Reshaping a nanobody against a TfoX N-terminal domain

The target is a bacterial protein containing a TfoX N-terminal domain, and the sequence may cover just that domain. The binder is a 114-residue nanobody.

Target sequence: MAYSEDIATHIRQALAHLPDVEEKKMFGGLAFMVNNKMCMTANANRMMCRIDPALHEEALQREGCTTVVMKGREYRGYVYIHADSLKTPADFDYWVSLAVDFNEKIKDA

Starting nanobody: QVQLVESGGGLVQAGGSLRLSCAASGSISDAEAVGWYRQAPGKQRELVAAINIFFPSEYADSVKGRFTLSRDNAKNTVYLQMNSLKPEDTAVYYCNVILENNYWGQGTQVTVSS

Predicted complex (target, then binder):
Amino acid sequence: MAYSEDIATHIRQALAHLPDVEEKKMFGGLAFMVNNKMCMTANANRMMCRIDPALHEEALQREGCTTVVMKGREYRGYVYIHADSLKTPADFDYWVSLAVDFNEKIKDA
Amino acid sequence: QVQLVESGGGLVQAGGSLRLSCAASGSISDAEAVGWYRQAPGKQRELVAAINIFFPSEYADSVKGRFTLSRDNAKNTVYLQMNSLKPEDTAVYYCNVILENNYWGQGTQVTVSS
């Protein structure tokens, strides 16, 4: 299975109140597009959140949070949260709120 | 706003090759994802090949070894080289690029005759 159905179900439920959500299957994961912009993904053992870049360093202080890196390039404002750090609804809610808040901030950009 | 224009589709005999191109009206070097999807009549759109910052580059199992995804950032173009084409590859092929928004092309028809 290319992504955690548990993570995907939680994200889906957390975003259910929003009017403009599209799920987009990608290899290795499931992307949640909100307002036609990347918002969150469910991966095999972690979740990706797109957050305000100004909060990036603060976010990295939380357990299980790392920067998205691809081919040696760091992506500021994009973080992974390992599944082991998503044990309770409160853990999920924190990251969901950051992702949704940023999406709302940039939705008309 | 970015526009995506696919080209290179057409009718080809089974075993033949086609190269699809997707020209973007703006820079794709910072894209979160680039790739190709396809949709056959009566079926759901399916991912064919993609490169993105969140997941490794991957191909659908049905096209592995036959299709090659590439990009030329200087030309803002994404390519799909399709070799050893089969009738089941017949579909409309859509370019997808995720930048500040999720952009789709209009699609290009690929028809593979047996």
């Amino acid at each position: 299975m290319a992504y955690s159905e548990d993570i995907a179900t939680h994200i889906r439920q957390a975003l259910a109140h929003l009017p403009d959500v599209e799920e987009k299957k990608m290899f290795g994961g499931l992307a949640f597009m909100v307002n036609n912009k990347m918002c969150m993904t469910a991966n095999a053992n972690r979740m990706m959140c797109r957050i305000d870049p100004a909060l990036h360093e603060e976010a990295l202080q939380r357990e299980g949070c790392t920067t998205v890196v691809m081919k040696g390039r760091e992506y500021r404002g994009y973080v992974y949260i390992h599944a082991d750090s998503l044990k309770t609804p409160a853990d999920f809610d924190y990251w969901v709120s950051l992702a949704v808040d940023f999406n709302e901030k940039i939705k008309d950009a | 706003q970015v526009q995506l224009v696919e080209s290179g589709g057409g009718l080809v005999q089974a075993g033949g090759s086609l190269r699809l191109s997707c020209a973007a009206s703006g820079s794709i070097s910072d894209a979160e994802a680039v790739g190709w999807y396809r949709q056959a009549p009566g079926k759901q759109r399916e991912l064919v090949a993609a490169i993105n910052i969140f997941f490794p580059s991957e191909y659908a199992d049905s096209v592995k070894g036959r299709f090659t995804l590439s990009r030329d950032n200087a030309k803002n173009t994404v390519y799909l080289q399709m070799n050893s084409l089969k009738p089941e590859d017949t579909a409309v092929y859509y370019c997808n690029v995720i930048l500040e928004n999720n952009y789709w092309g209009q699609g290009t028809q690929v028809t593979v005759s047996s």

The site combines strands and loops. The target's strands offer methionines (M26, M33, M38, M48), tyrosines (Y78, Y80) and basic residues (K24, K37, R50), while its loops add F27, G28, N36, N43, M70, R73 and Y75. It is a greasy surface interspersed with positive charge.

Every structure and outcome here is a computer prediction, and none has been measured. Numbering runs sequentially along each chain, without an antibody scheme. Swaps are always in the nanobody, and each mutant is built on and compared with the current lead, initially the starting sequence.

We begin in CDR3 with N101G, which removes a side chain that hydrogen-bonds to target K37. Once it is in the sequence, predicted affinity is lower. The glycine only grazes target N36 and K37, so the missing bond or a looser loop may be responsible.

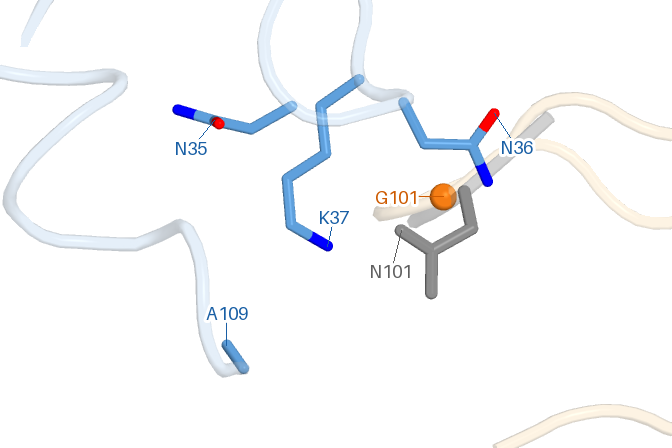
N101G beside target N36 and K37, with the old side chain gray, the new one orange and target residues blue. Throughout, dashed lines are the polar contacts of just the one model drawn; the discussion ignores those that don't recur across predictions.

D30G takes away a CDR1 aspartate that forms a salt bridge with target R73. This mutant is predicted to perform worse than the current lead. G30 holds no lasting contact, and although binder N102 now leans on target N36, that apparently cannot replace the charge pair.

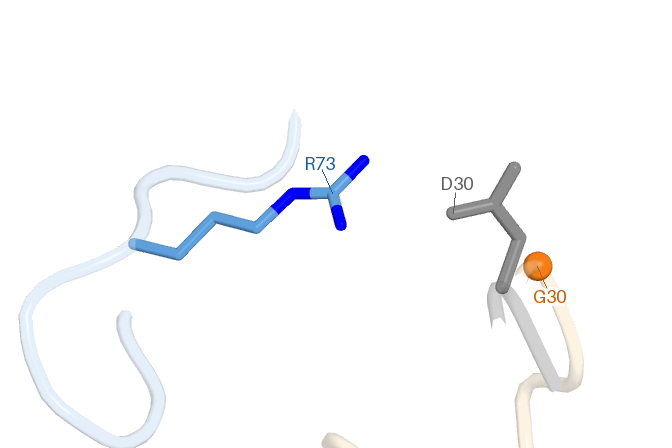
D30G with target R73.

The next mutant is F55G+E58K+N96G+N101Y. In CDR2, F55 lies against target M26 through G29, T41 and N43, and E58 brushes F27. In CDR3, N96 and N101 hydrogen-bond to target K24 and K37. With these swaps in place, modelled engagement is far worse. The nanobody cannot be placed reliably, and with so much removed at once, no single swap can be blamed.

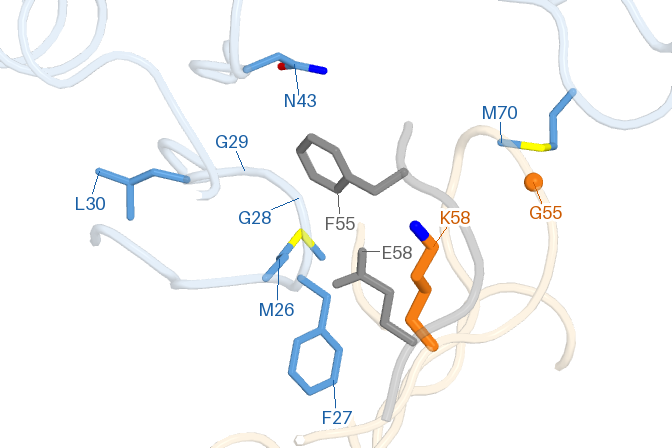
F55G and E58K, overlaid on the earlier pose, near target M26, F27, G28 and N43.

Y59L replaces a CDR2 tyrosine that only skims target F27. The predicted interaction is essentially unaffected, and the lead stays. Leucine skims F27 just as lightly, suggesting that the aromatic ring contributes little here.

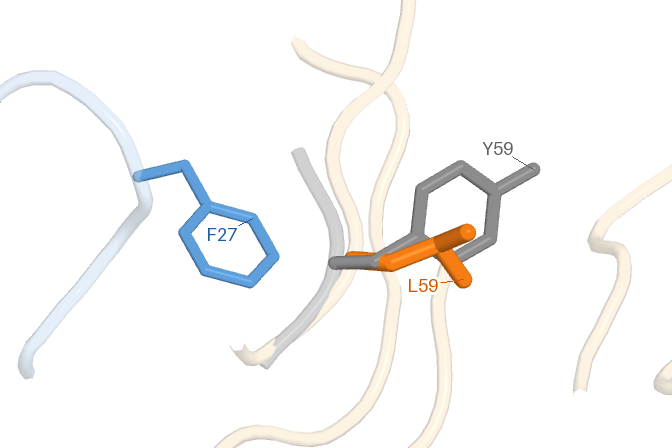
Y59L beside target F27.

S29Q+D30M+F54L+N102R touches every CDR. S29 sits at the edge of target R73, and D30 pairs with it. F54 rests on target M38, M48 and Y78, its backbone bonded to Y80, while N102 lies on M33 and bonds to N36. Expected affinity is much lower. No dependable complex emerges. Losing the D30 salt bridge probably contributes, as may adding arginine near the target's lysines, but the effects are entangled.

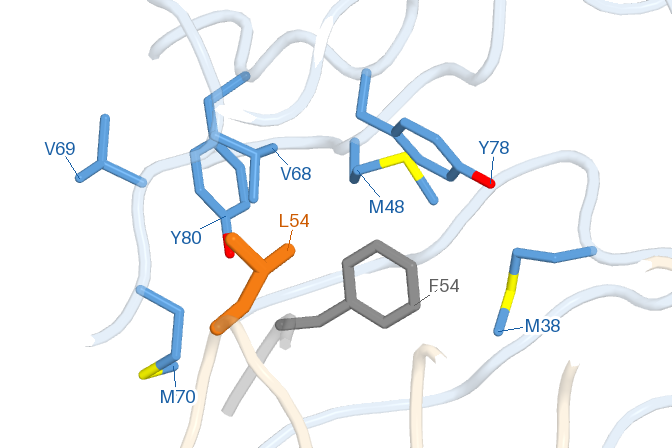
F54L, overlaid on the earlier pose, among target M38, M48, Y78 and Y80.

N96Y puts a large ring in place of the amide that hydrogen-bonds to target K24. The mutant performs worse than the current lead in the prediction. Its binding geometry is uncertain, so I can only suggest that tyrosine is too bulky to reproduce the short polar contact.

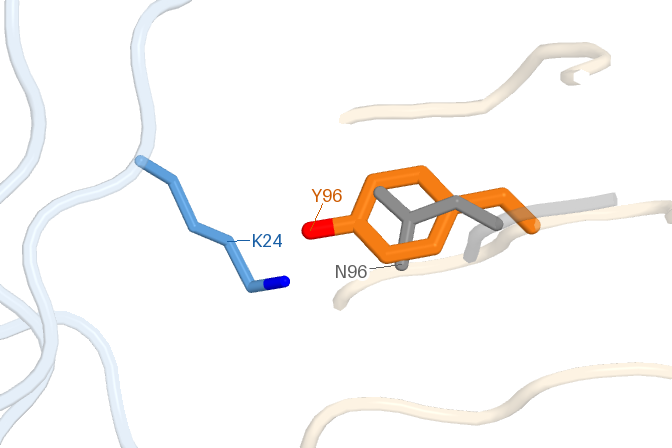
N96Y with target K24.

F55Q exchanges the phenylalanine spread over the target's M26 to G29 stretch, T41 and N43 for a polar side chain. With it, the target is predicted to be better engaged, and this mutant becomes the current lead. Q55 rests on F27 alone, and its neighbours rearrange. Binder I53 reaches target V68, binder F54 leaves M38 and M48 for N43, and binder Y37 no longer lies against K24. Perhaps the slimmer residue lets CDR2 settle more comfortably, though the contacts alone do not explain the gain.

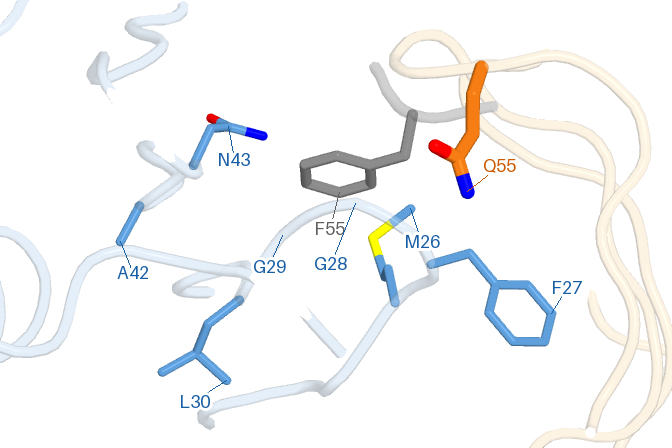
F55Q near target M26, F27, G28 and N43.

In S29L+D30S+A50V+Y59M, the CDR1 swaps alter both partners of target R73, since S29 now bonds to it through the backbone and D30 through charge. A50 sits against target F27, and Y59 brushes it. The modelled interaction is strongly disfavoured. There is no trustworthy placement to inspect. The missing aspartate is again a suspect, and valine might crowd F27, but neither is isolated here.

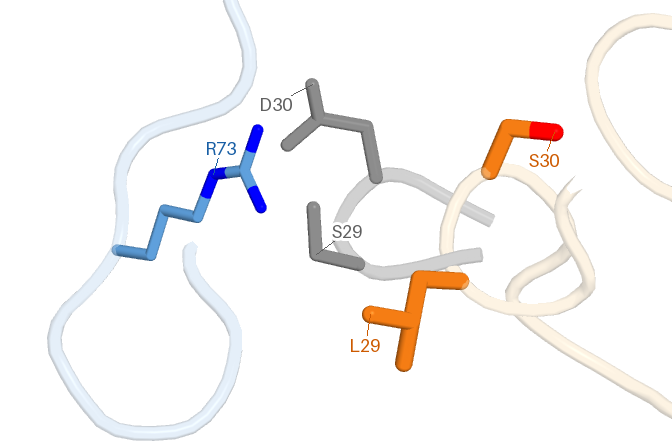
D30S and S29L with target R73.

N102D adds a negative charge to a CDR3 residue that lies on target M33 and pairs backbone to backbone with N36. Predicted affinity is much higher, and the swap joins F55Q in the current lead. D102 keeps both contacts, and also lies against target K24 and forms a salt bridge with it. Binder Y37 gives up its side-chain hydrogen bond to that lysine, while binder F54 regains target M48. Aspartate is nearly the same shape as asparagine, so it likely adds the charge pair without disturbing the backbone.

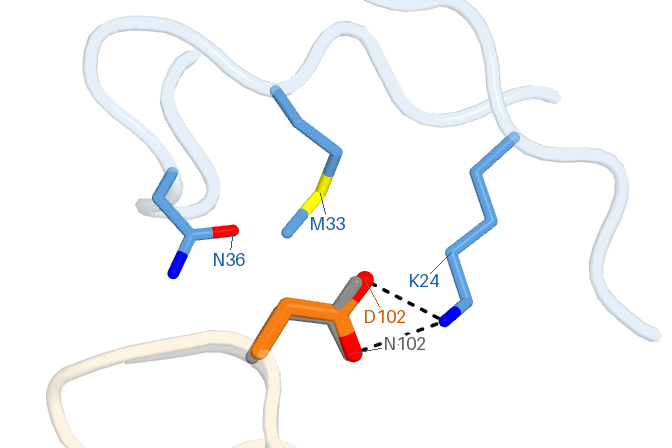
N102D with target K24, M33 and N36.

N101G now returns on this background, again removing the hydrogen bond to target K37. The mutant is computed to be on par with the current lead, which is retained. G101 hardly meets target N36 and K37, and binder Y37 loses its bond to the backbone of target K25. Since the same swap carried a cost earlier, the D102 salt bridge may now hold CDR3 well enough to make N101 dispensable.

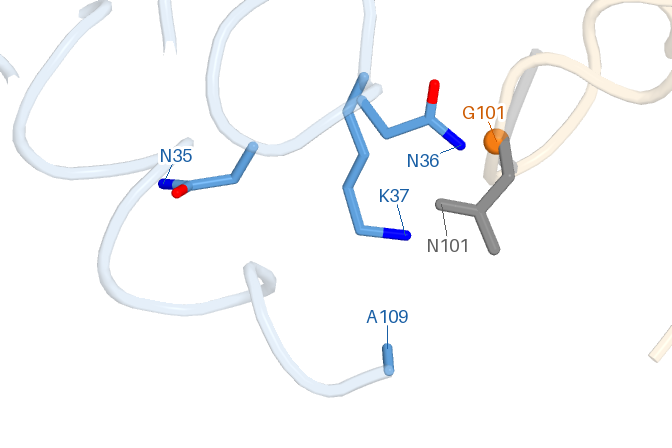
N101G beside target N36 and K37.

E58I places a branched hydrophobic residue where glutamate now rests against target F27. Predicted engagement is far worse. The model finds no convincing arrangement for the complex. A greasy residue beside phenylalanine sounds reasonable, but this position may need something polar or less bulky near the backbone. The contacts cannot settle it.

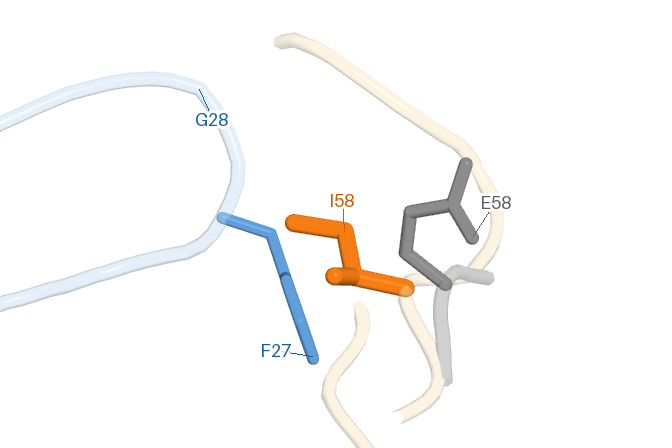
E58I, overlaid on the earlier pose, near target F27 and G28.

N96L replaces the hydrogen-bond partner of target K24 with a nonpolar residue of similar size. Interaction is predicted to be heavily disfavoured. The docking again becomes unreliable. Taken with N96Y, this suggests that bulk is not the whole story and that the lysine needs a well-placed polar partner.

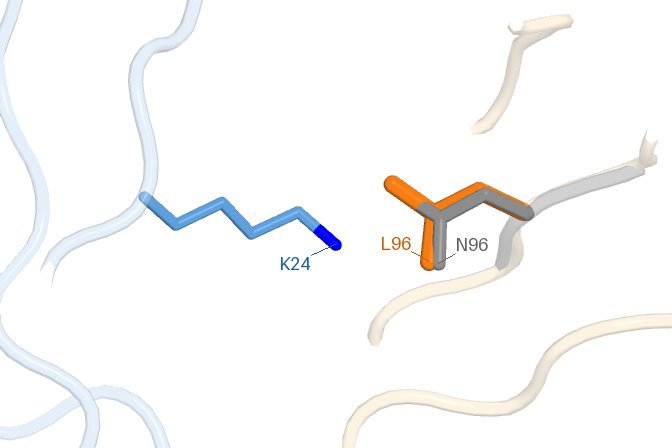
N96L, overlaid on the earlier pose, with target K24.

Y59I revisits the tyrosine on the fringe of target F27. Once it is introduced, expected affinity is lower. Isoleucine makes the same glancing contact, as leucine did without penalty on an earlier background, so the contacts offer no explanation.

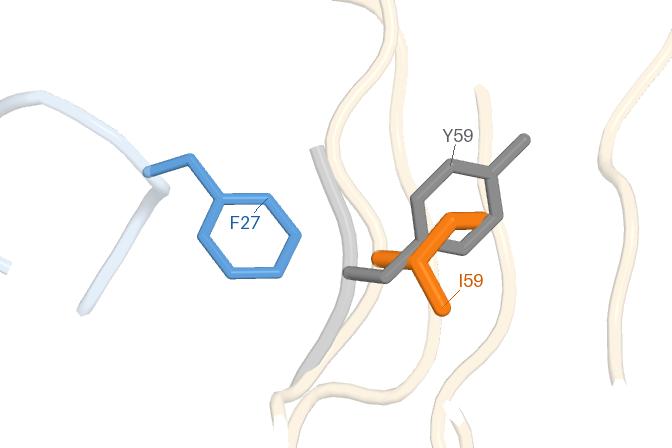
Y59I beside target F27.

I53F enlarges a CDR2 residue nestled against target V68, Y75 and Y78. The mutant is predicted to fare worse than the current lead. The ring keeps those partners and adds target M70, but binder P56 loses its own contact with M70. The larger residue may be displacing the rest of the loop.

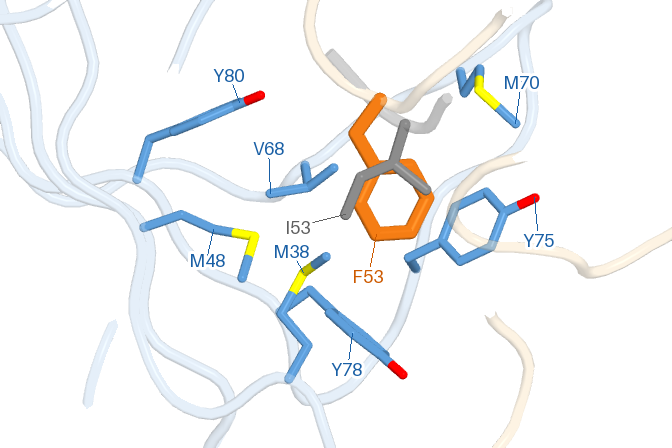
I53F among target V68, M70, Y75 and Y78.

E58S+Y59T+E100D+N101G shortens side chains in CDR2 and CDR3. E58 rests on target F27 and Y59 grazes it, while the E100 backbone and N101 hydrogen-bond to target K37. With this set, modelled engagement is better, and all four swaps enter the current lead. S58 still meets F27, T59 remains peripheral, D100 keeps the backbone bond, and G101 merely brushes target N36. No new contact explains the gain, and no one swap can claim it, although N101G alone was neutral on the same background. The glutamate at 58 is evidently not essential.

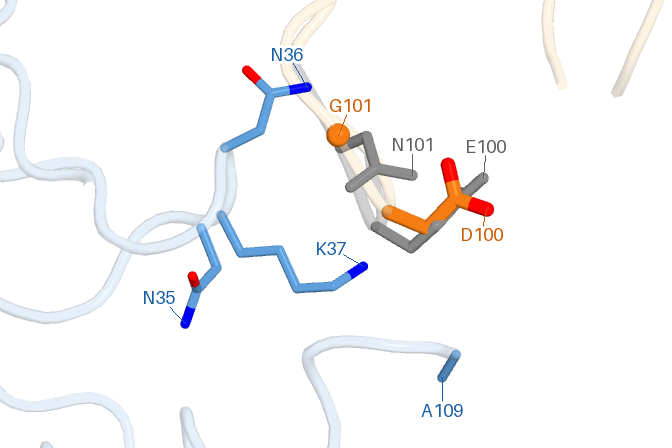
N101G and E100D near target N36 and K37.

I53V trims a carbon from the isoleucine, which now sits on target Y75 and Y78. The interaction is disfavoured in the prediction. Valine keeps Y75 and picks up M70 but loses Y78, and binder P56 again parts from M70. With both a larger and a smaller residue falling short, isoleucine seems to match the space between these partners.

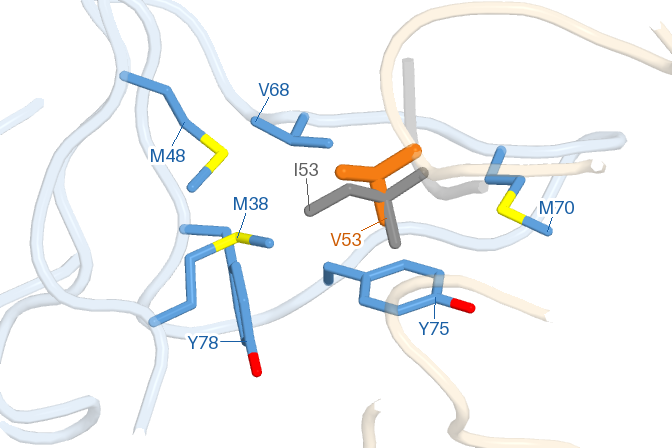
I53V among target M70, Y75 and Y78.

Next comes S29Y+E32Q+F54E+D102N. The S29 backbone bonds to target R73. E32 forms a salt bridge with target R50, lies on M38 and Y78, and hydrogen-bonds to Y78. F54 sits among target M26, T41, N43, M48 and Y80, and D102 pairs with K24. Predicted affinity drops sharply.

Y29 now leans on R73. Q32 keeps Y78 but loses R50 and M38, and N102 offers K24 a hydrogen bond in place of the salt bridge. E54 leaves the methionines, bonding to target N43 and Y80 and pairing with R46, while binder I53 slides off both target tyrosines. The new polar contacts apparently cannot repay the lost charge pairs and hydrophobic fit. Only position 102 has separate evidence, from the earlier gain with N102D.

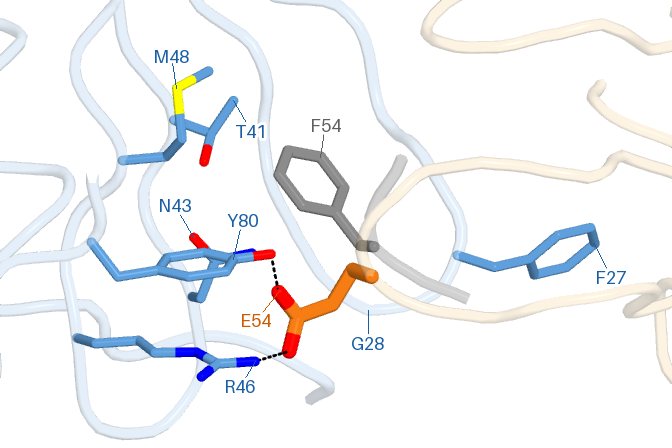
F54E among target G28, N43, R46, M48 and Y80.

Q55G removes the side chain lying against target F27 and G28. This mutant is computed to perform worse than the current lead. G55 has only a faint contact with target M70, binder F54 trades M48 for G29, and binder P56 loses M70. Glutamine thus outdoes both phenylalanine and glycine, perhaps because it supports the loop without crowding it.

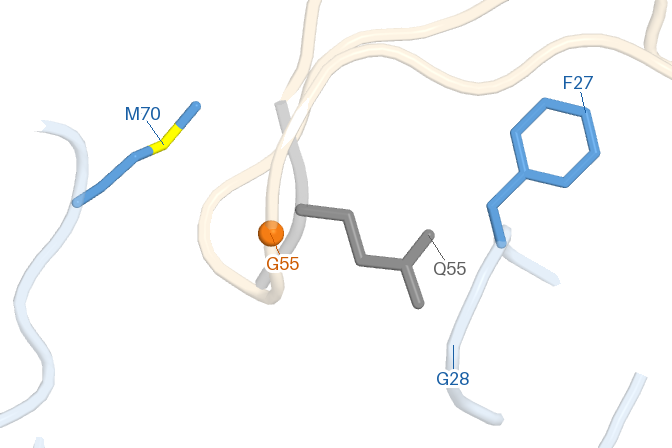
Q55G near target F27, G28 and M70.

The best design carries F55Q+E58S+Y59T+E100D+N101G+N102D. It is predicted to bind far better than the starting nanobody, and its interface is modelled with confidence.

Final nanobody: QVQLVESGGGLVQAGGSLRLSCAASGSISDAEAVGWYRQAPGKQRELVAAINIFQPSSTADSVKGRFTLSRDNAKNTVYLQMNSLKPEDTAVYYCNVILDGDYWGQGTQVTVSS

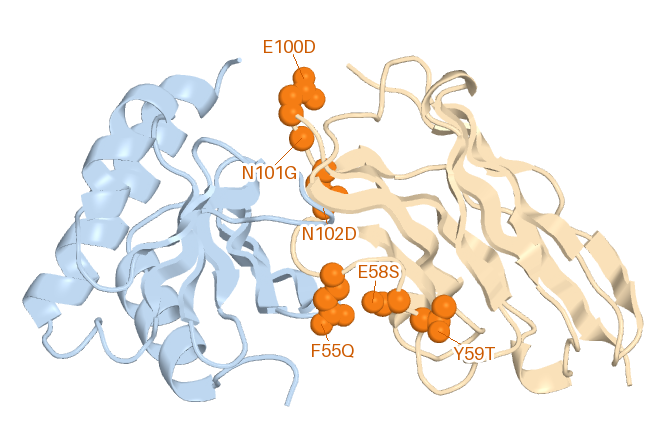
The final complex, with the target pale blue, the nanobody pale orange and side chains that differ from the start as orange spheres.

For this target, the predictions favour acidic side chains facing its basic residues. Binder D102 pairs with target K24 while keeping its backbone bond to N36, and binder D30 pairs with R73. Binder E32 does likewise with R50, although it was never changed alone. Position 96 favours asparagine, a compact polar partner for K24.

Between these charges, they favour a fitted hydrophobic surface: isoleucine at 53 against target Y75 and Y78, with binder F54 among M26, M48 and Y80, and binder P56 on M70. Target F27 is surrounded by binder L47, A50, Q55 and S58, and binder I98 covers target M26 and M33. Of these, only positions 53, 55 and 58 were probed singly. A medium polar side chain suits 55, a small polar one is accepted at 58, and 101 can be glycine in the design carrying Q55 and D102.

The predictions argue against removing the salt bridges, resizing I53, stripping 55 to glycine, or putting leucine or tyrosine at 96 or isoleucine at 58 or 59. Even on a surface this rich in methionines and aromatics, they favour matched charge and shape over added hydrophobic bulk.